Designing a minibinder against a Myxococcaceae acetyltransferase

A patch of leucines, valines and phenylalanine offers a binder much nonpolar surface but few directional bonds to hold it in register. That is the problem on this acetyltransferase from Myxococcaceae, where the site spans helices and a connecting loop, with arginines among the hydrophobic residues. The binder is a helical protein of 72 residues. All structures and shifts in binding described here come from computation, not experiment.

The target sequence, possibly one domain of the enzyme: MGPNALSFYRTARRLRAAGVPLLPQVLSTLGERLHQTRLDLRAQLGEGVELGYGGIGVVVAPGVHVGPRTFLCQNVTLGERPDAPGVPRLGADVMVGAGAMVLGPVTVGDHAEIGANAVVTEDVPPGAVVAGVPARILRRKPLPPAPATV

The starting binder: GGKISLEEAKEILKLLIEPAKKFDDEEIIELAFEGAYYLVNNQNFSEEDKKKMKKVISEAEKKLIERIRRKR

The two are predicted to dock like this:
């Protein structure tokens, strides 16, 4: 099993943070070409984030934040929308279903689930399960206790 | 710090060189090897280690470019 798109992304991010020129972009380009992804190095993908099917079709715009352990299925887009400046911020332990689009300056709370092919253009509360175009809340999950963080 | 250990450099070198074998695009292969040479030249490796790594890199690049030039 060879490196996946996240291996290239994480290595490139580490080198960029260390101030190493050239290599971050080289690794990013190779990873994107090999795995059919677009993972902008200015995005922040938290620890334990995983991509479905090696990241096929995943697009993450510059500045996007994705919290730890969040899962992005294939063909997910996290990006801008023309009529609202800004990009999404996703919390921890979010599940983003295949083909879903999260667009604009929205916050997706911890433990939310976004249904396949949903189009999210408004904030999603923690633990909410949303679906549809535009996405609407279908239900709320019981939430685990919040982690002790500052 | 911003320094890469010899072991880290070897791992990064694998990420640059091994996937390049899957491309049919000479420009992408050349980009990968430009990155590999940059890595070797710009870290605090001994001159002996640099020579060894450059030899491996050069042999790998030659093999891949020859492969592409033999395709129709």
């Amino acid at each position: 099993m060879g490196p996946n798109a996240l291996s290239f992304y994480r290595t490139a991010r580490r080198l960029r943070a260390a101030g190493v020129p050239l290599l971050p972009q080289v690794l990013s380009t190779l990873g994107e070409r090999l795995h059919q992804t677009r993972l902008d190095l200015r995005a922040q993908l938290g620890e334990g984030v995983e991509l479905g099917y090696g990241g096929i079709g995943v697009v993450v715009a510059p500045g996007v934040h994705v919290g730890p352990r969040t899962f992005l299925c294939q063909n997910v887009t996290l990006g801008e929308r023309p009529d609202a400046p800004g990009v999404p911020r996703l919390g921890a332990d979010v599940m983003v279903g295949a083909g879903a689009m999260v667009l604009g300056p929205v916050t997706v709370g911890d433990h939310a689930e976004i249904g396949a092919n949903a189009v999210v253009t408004e904030d999603v509360p923690p633990g909410a399960v949303v679906a549809g175009v535009p996405a609407r809340i279908l239900r709320r999950k019981p939430l685990p206790p919040a982690p002790a963080t500052v | 710090g911003g320094k890469i250990s010899l072991e880290e450099a070897k791992e990064i070198l694998k990420l640059l060189i091994e996937p390049a074998k899957k491309f049919d695009d000479e420009e992408i292969i050349e980009l990968a090897f430009e990155g590999a040479y940059y890595l070797v030249n710009n870290q605090n490796f001994s001159e002996e280690d640099k020579k060894k790594m450059k030899k491996v890199i050069s042999e790998a690049e030659k093999k891949l470019i020859e492969r592409i030039r033999r395709k129709r």

Each round alters the parent, the best design so far, and is judged against it. Changes are always in the binder.

Round 1. The change is L to F at position 16, in the first helix, where leucine lies against target V26 and L27. Predicted binding is much weaker, and the parent stays. No reliable pose emerges, so it is unclear why a larger hydrophobic side chain fails in this setting.

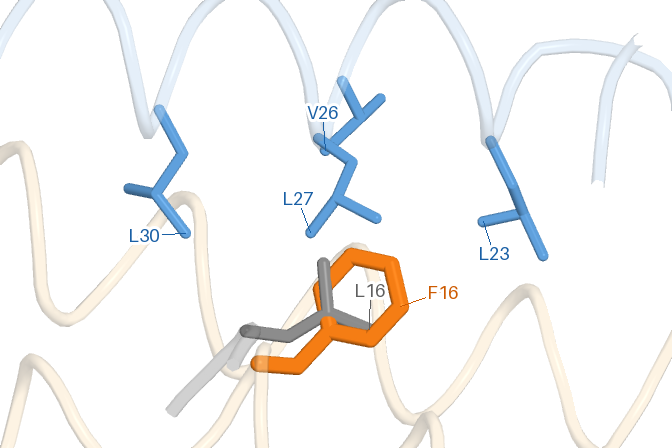
L to F at position 16 beside target L23, V26, L27 and L30, with the old side chain gray, the new one orange and target residues blue. Dashes in these pictures mark polar contacts in a single prediction; only those that persist from model to model count as bonds in the text.

Round 2. F to M at position 23 replaces a loop residue resting on target L30, R33 and L34. The variant comes out far behind in the prediction, with no dependable placement. Flexible methionine may be a poor substitute for a broad, rigid ring.

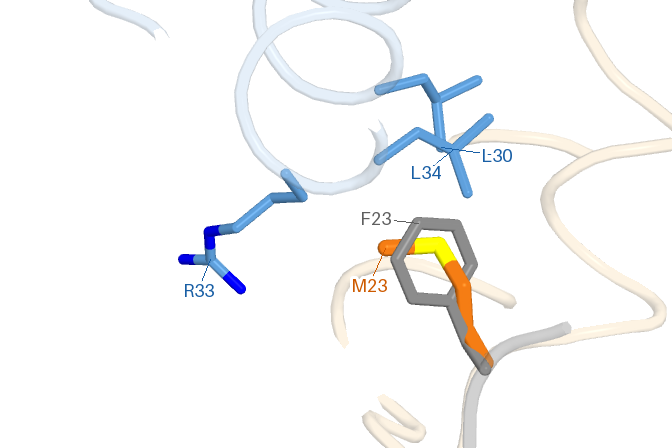
F to M at position 23, with target L30, R33 and L34.

Round 3. This round combines L to F at position 16, K to S at 22, I to D at 28 and Y to A at 38. The old residues touch, respectively, target V26 and L27; L34; R33; and P21, L22 and L23. Computed binding goes down sharply and the pose is uncertain. Lost nonpolar surface may contribute, but no single change can be blamed.

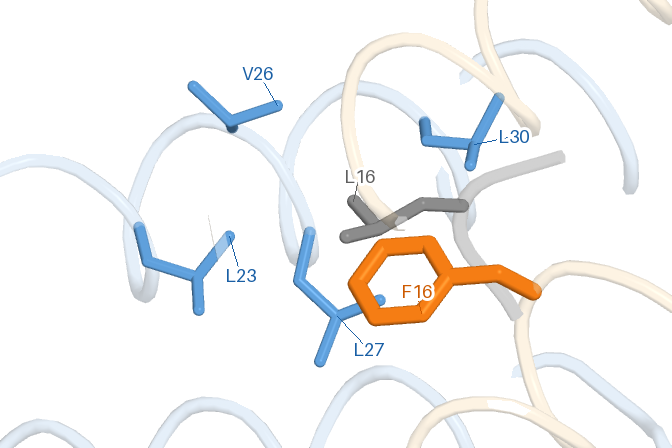
L to F at position 16, with target L23, V26, L27 and L30.

Round 4. The changes are L to Q at position 16, K to F at 22, E to D at 34 and L to F at 39. Binder L16 meets target V26 and L27, while binder K22 meets L34, E34 grazes L22, and L39 meets L23. The design is predicted to bind far more weakly, without a settled pose. Polar glutamine on a hydrophobic patch is one possible cause among several.

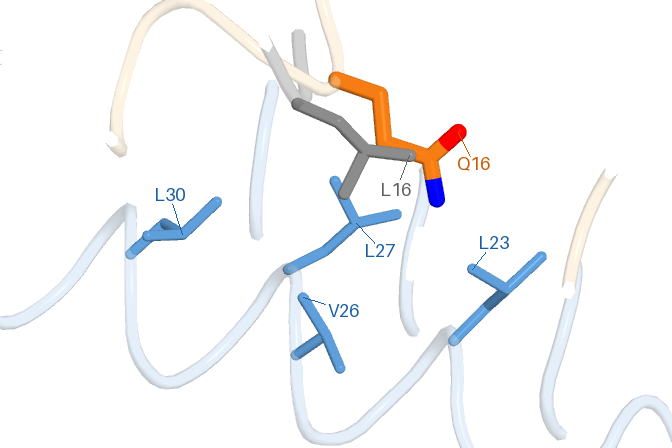
L to Q at position 16, laid onto the parent's pose, with target V26, L27 and L30.

Round 5. P to A at position 19 removes a first-helix proline that touches target F8. Computed binding falls steeply, and the parent is kept. Alanine usually suits a helix, and with no trustworthy pose the loss goes unexplained.

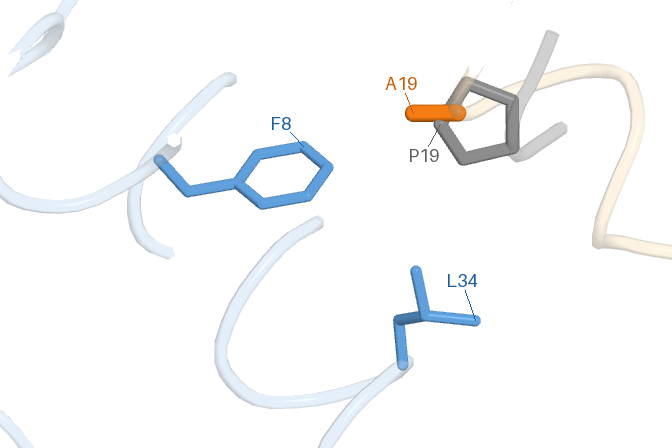
P to A at position 19, with target F8 and L34.

Round 6. L to Q at position 15 accompanies Y to F at 38. The leucine nestles among target P3, F8, T11 and L27, and the tyrosine covers target P21, L22 and L23. Predicted binding is much weaker, with the binder's location in doubt. Burying an amide in place of leucine is plausibly costly, though the lost tyrosine hydroxyl may also matter.

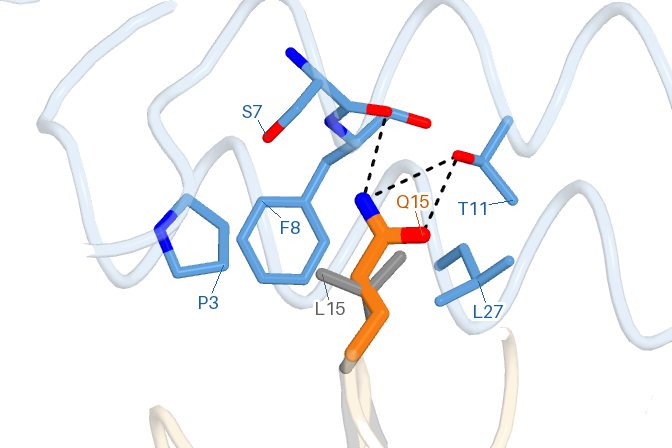
L to Q at position 15, with target P3, F8, T11 and L27.

Round 7. I to E at position 28 alters a second-helix residue lying against target R33. It comes out far behind in the prediction, and no credible pose forms. Although glutamate could pair with arginine, this position seems to need nonpolar packing more than opposite charge.

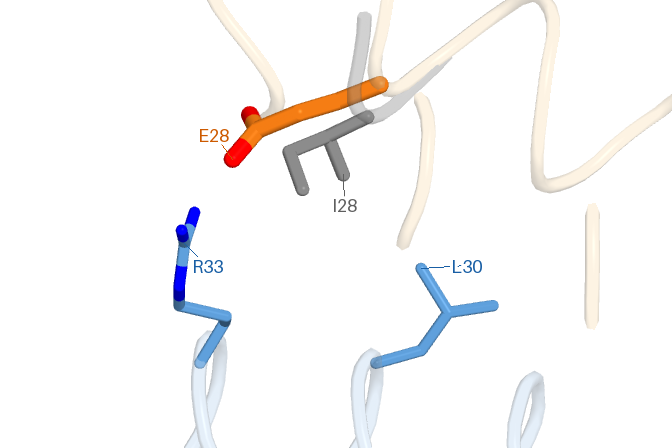
I to E at position 28, laid onto the parent's pose, with target L30 and R33.

Round 8. I to Y at position 28 replaces the same isoleucine beside target R33. Computed binding goes up, and this becomes the parent. Tyrosine reaches target L30 and L34 as well as R33, probably helping by covering more surface. Elsewhere, binder E27 gains a salt bridge to R33 and binder K3 a hydrogen bond to the target G19 backbone, while binder F23 leaves R33 and binder P19 leaves F8.

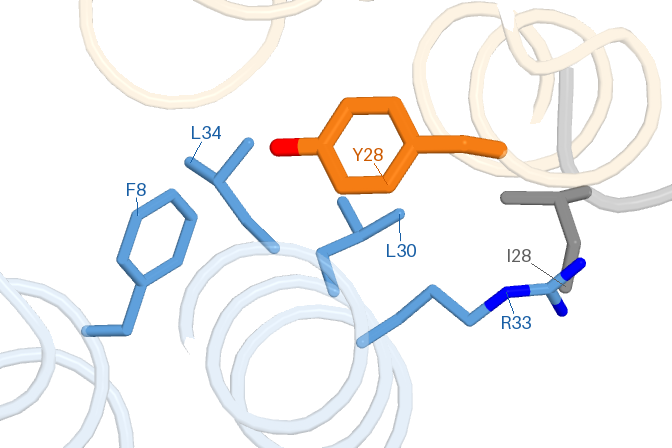
I to Y at position 28, with target L30, R33 and L34.

Round 9. The changes are G to S at position 1, L to F at 16, P to A at 19 and K to Q at 22. In this parent, L16 touches target L27 and P19 touches target L34, while G1 and K22 make no lasting contact. The variant is predicted to bind more tightly and becomes the parent. F16 spans target V26, L27 and L30, A19 meets F8, and Q22 meets L34. Binder F23 regains target L30 and R33, though the new salt bridge and hydrogen bond of round 8 disappear. F16 and A19 each failed alone, so their value apparently depends on each other, their companions or binder Y28.

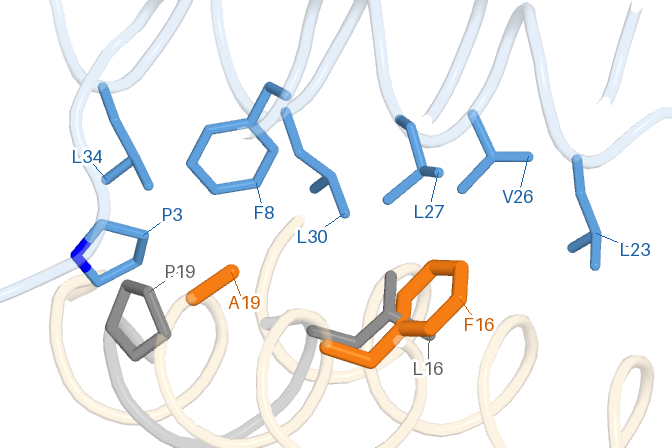
L to F at position 16 and P to A at 19, with target F8, V26, L27, L30 and L34.

Round 10. F to I at position 23 is paired with Y to F at 28. Both old rings touch target R33, and F23 also covers target L30 and L34. Predicted binding is far weaker. The binder shifts, I23 keeps only target L30, and F28 merely brushes target V26 and L30. Losing the packing around R33 probably hurts, whichever change causes it.

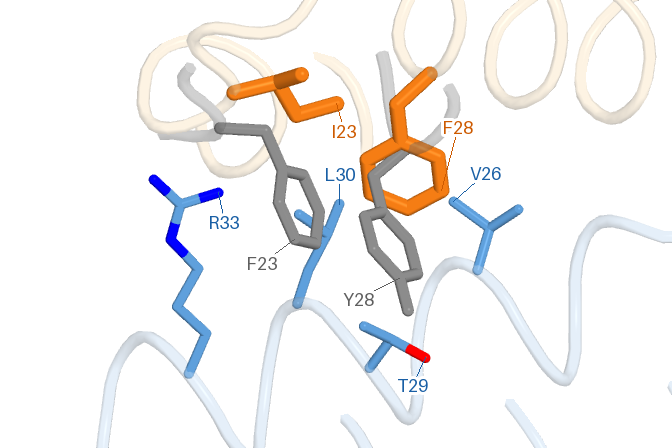
F to I at position 23 and Y to F at 28, the old binder laid onto the new pose, with target V26, L30 and R33.

Round 11. This round makes E to S at position 7, E to D at 18, E to A at 27 and K to N at 71. Only E18 has a steady target contact, with P3. Computed binding is essentially unchanged, and the parent stays. D18 keeps that contact and the others remain uninvolved, which likely explains the tolerance.

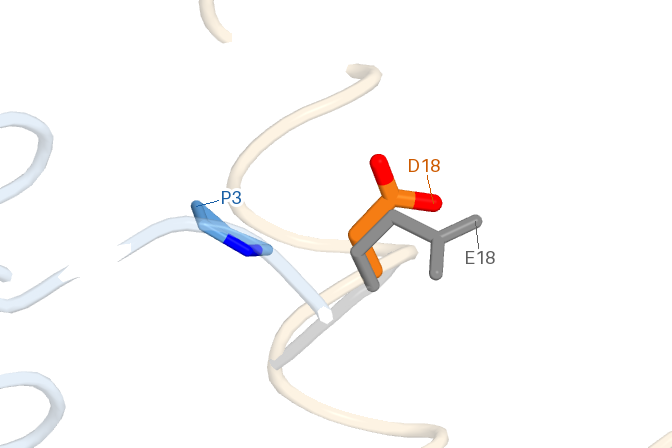
E to D at position 18, with target P3.

Round 12. K to A at position 62 trims a third-helix residue away from the interface. The variant comes out level in the prediction and is not kept. Alanine makes no contact either, so little is presumably at stake.

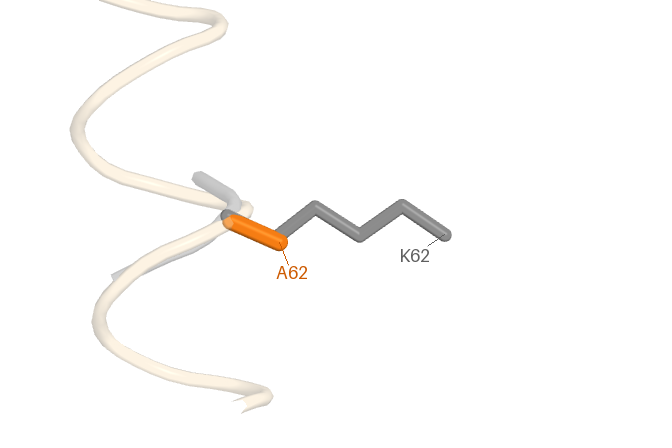
K to A at position 62, with no target residue close enough to draw.

Round 13. K to Q at position 3 joins F to W at 23. The lysine touches target V20, and the phenylalanine target L30, R33 and L34. Computed binding drops heavily, leaving no convincing pose. Tryptophan may be too bulky here, but its effect is not isolated.

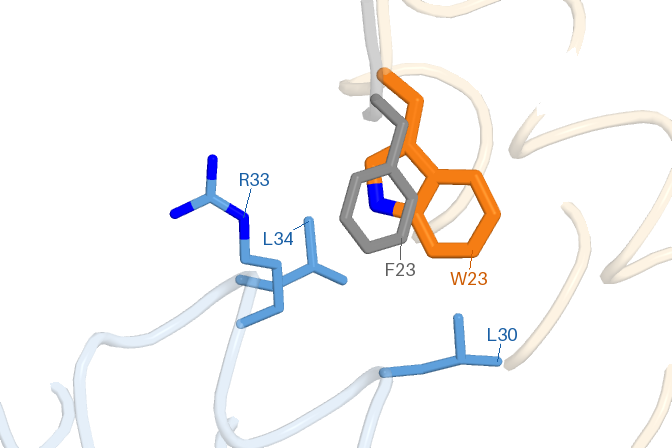
F to W at position 23, laid onto the parent's pose, with target L30, R33 and L34.

Round 14. The changes are K to P at position 3 and N to Y at 42. The lysine rests on target V20, while the second-helix asparagine has no steady partner. The pair comes out ahead in the prediction and is carried forward. Y42 covers target V20 and P21, the backbones of binder G2 and P3 hydrogen-bond to target R14, and binder I4 settles on target R14 and A18. A stiffer terminus and added packing could each contribute.

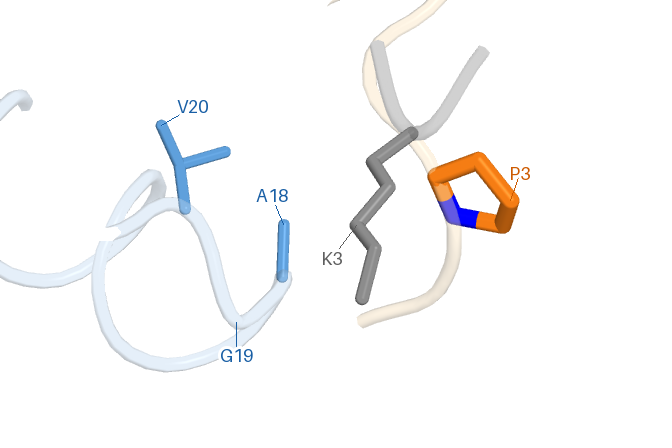
K to P at position 3, with target A18, G19 and V20.

Round 15. F to H at position 23 exchanges the ring lying on target L30, R33 and L34. Predicted binding is weaker, so the parent stands. Histidine retains only L34, and the distant backbone hydrogen bonds to target R14 are lost. A smaller, more polar ring probably covers this patch less well.

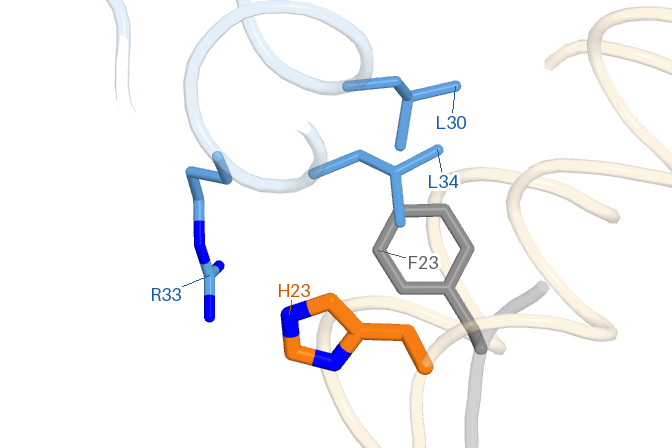
F to H at position 23, with target L30, R33 and L34.

Round 16. F to W at position 16 enlarges a ring now seated among target L23, L27 and L30. The variant is predicted to bind much more weakly and cannot be placed reliably. The indole may exceed the room available.

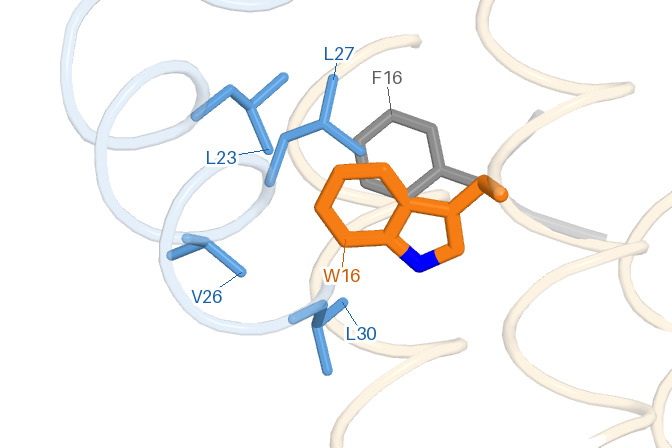
F to W at position 16, with target L23, L27 and L30.

Round 17. E to K at position 18 comes with A to G at 19; the old residues touch target P3 and F8, respectively. Computed binding goes down substantially. K18 still reaches P3, but G19 only skims target F8 and L34. Glycine may cost packing and helix stability, though the charge reversal could share responsibility.

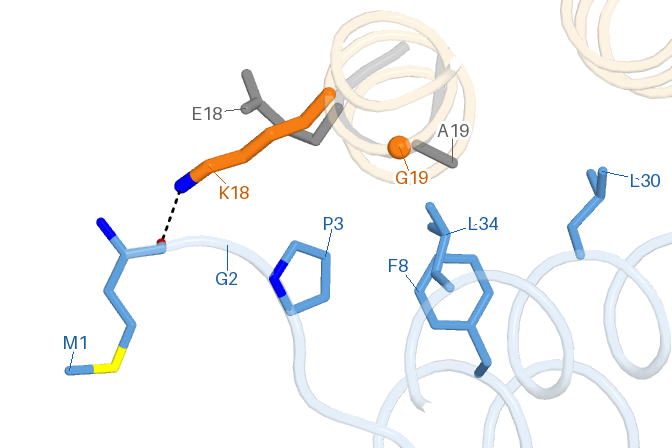
E to K at position 18 and A to G at 19, with target P3, F8 and L34.

Round 18. The changes are E to R at position 8, Y to R at 28, Y to Q at 38 and Y to L at 42. Binder E8 forms a salt bridge with target R14, and the tyrosines touch, in order, target R33; P21, L22 and L23; and V20 and P21. The design finishes far behind in the prediction, its pose unresolved. Setting arginines against arginines while removing three rings offers several likely penalties.

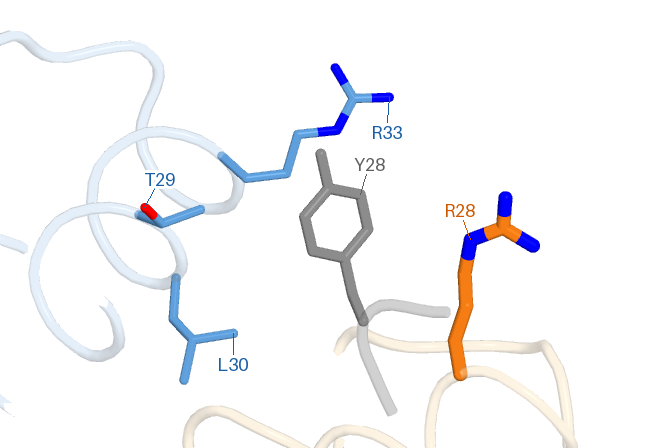
Y to R at position 28, laid onto the parent's pose, with target T29, L30 and R33.

The best design is that of round 14, predicted to bind far more tightly than the start, with a confidently modelled interface. It carries S1, P3, F16, A19, Q22, Y28 and Y42.

Its sequence: SGPISLEEAKEILKLFIEAAKQFDDEEYIELAFEGAYYLVNYQNFSEEDKKKMKKVISEAEKKLIERIRRKR

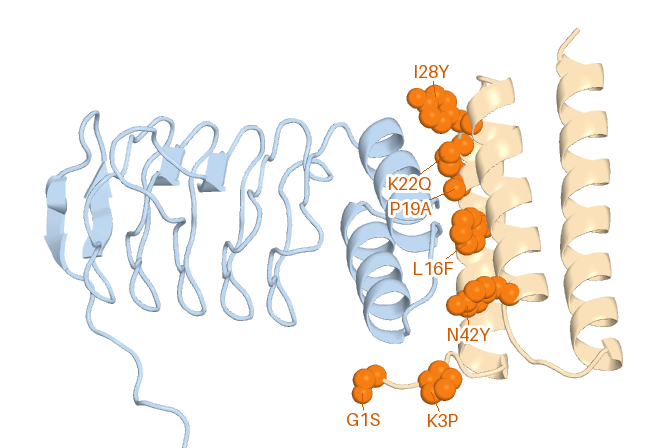
The final complex, target pale blue and binder pale orange, with side chains that differ from the start as orange spheres.

The predictions favor a continuous nonpolar face. In the binder's first helix, L15 fits against target F8 and L27, F16 against target L23, L27 and L30, and small A19 against F8, although F16 and A19 succeed only in combination with other changes. Around target R33, the preferred binder residues are phenylalanine at 23 and tyrosine at 28, the only change that helps on its own. Binder Y38 and Y42 cover the target loop from V20 to L22, while L31, A32 and L39 add aliphatic packing. At the edge, binder E8 and the backbone near the N-terminus engage target R14.

The predictions disfavor replacing binder F23, tryptophan at 16 and glutamate at 28. On weaker evidence from combined changes, they also argue against glutamine at 15 or 16, glycine at 19, and positive charge facing the target's arginines. Trimming side chains outside the interface makes little predicted difference.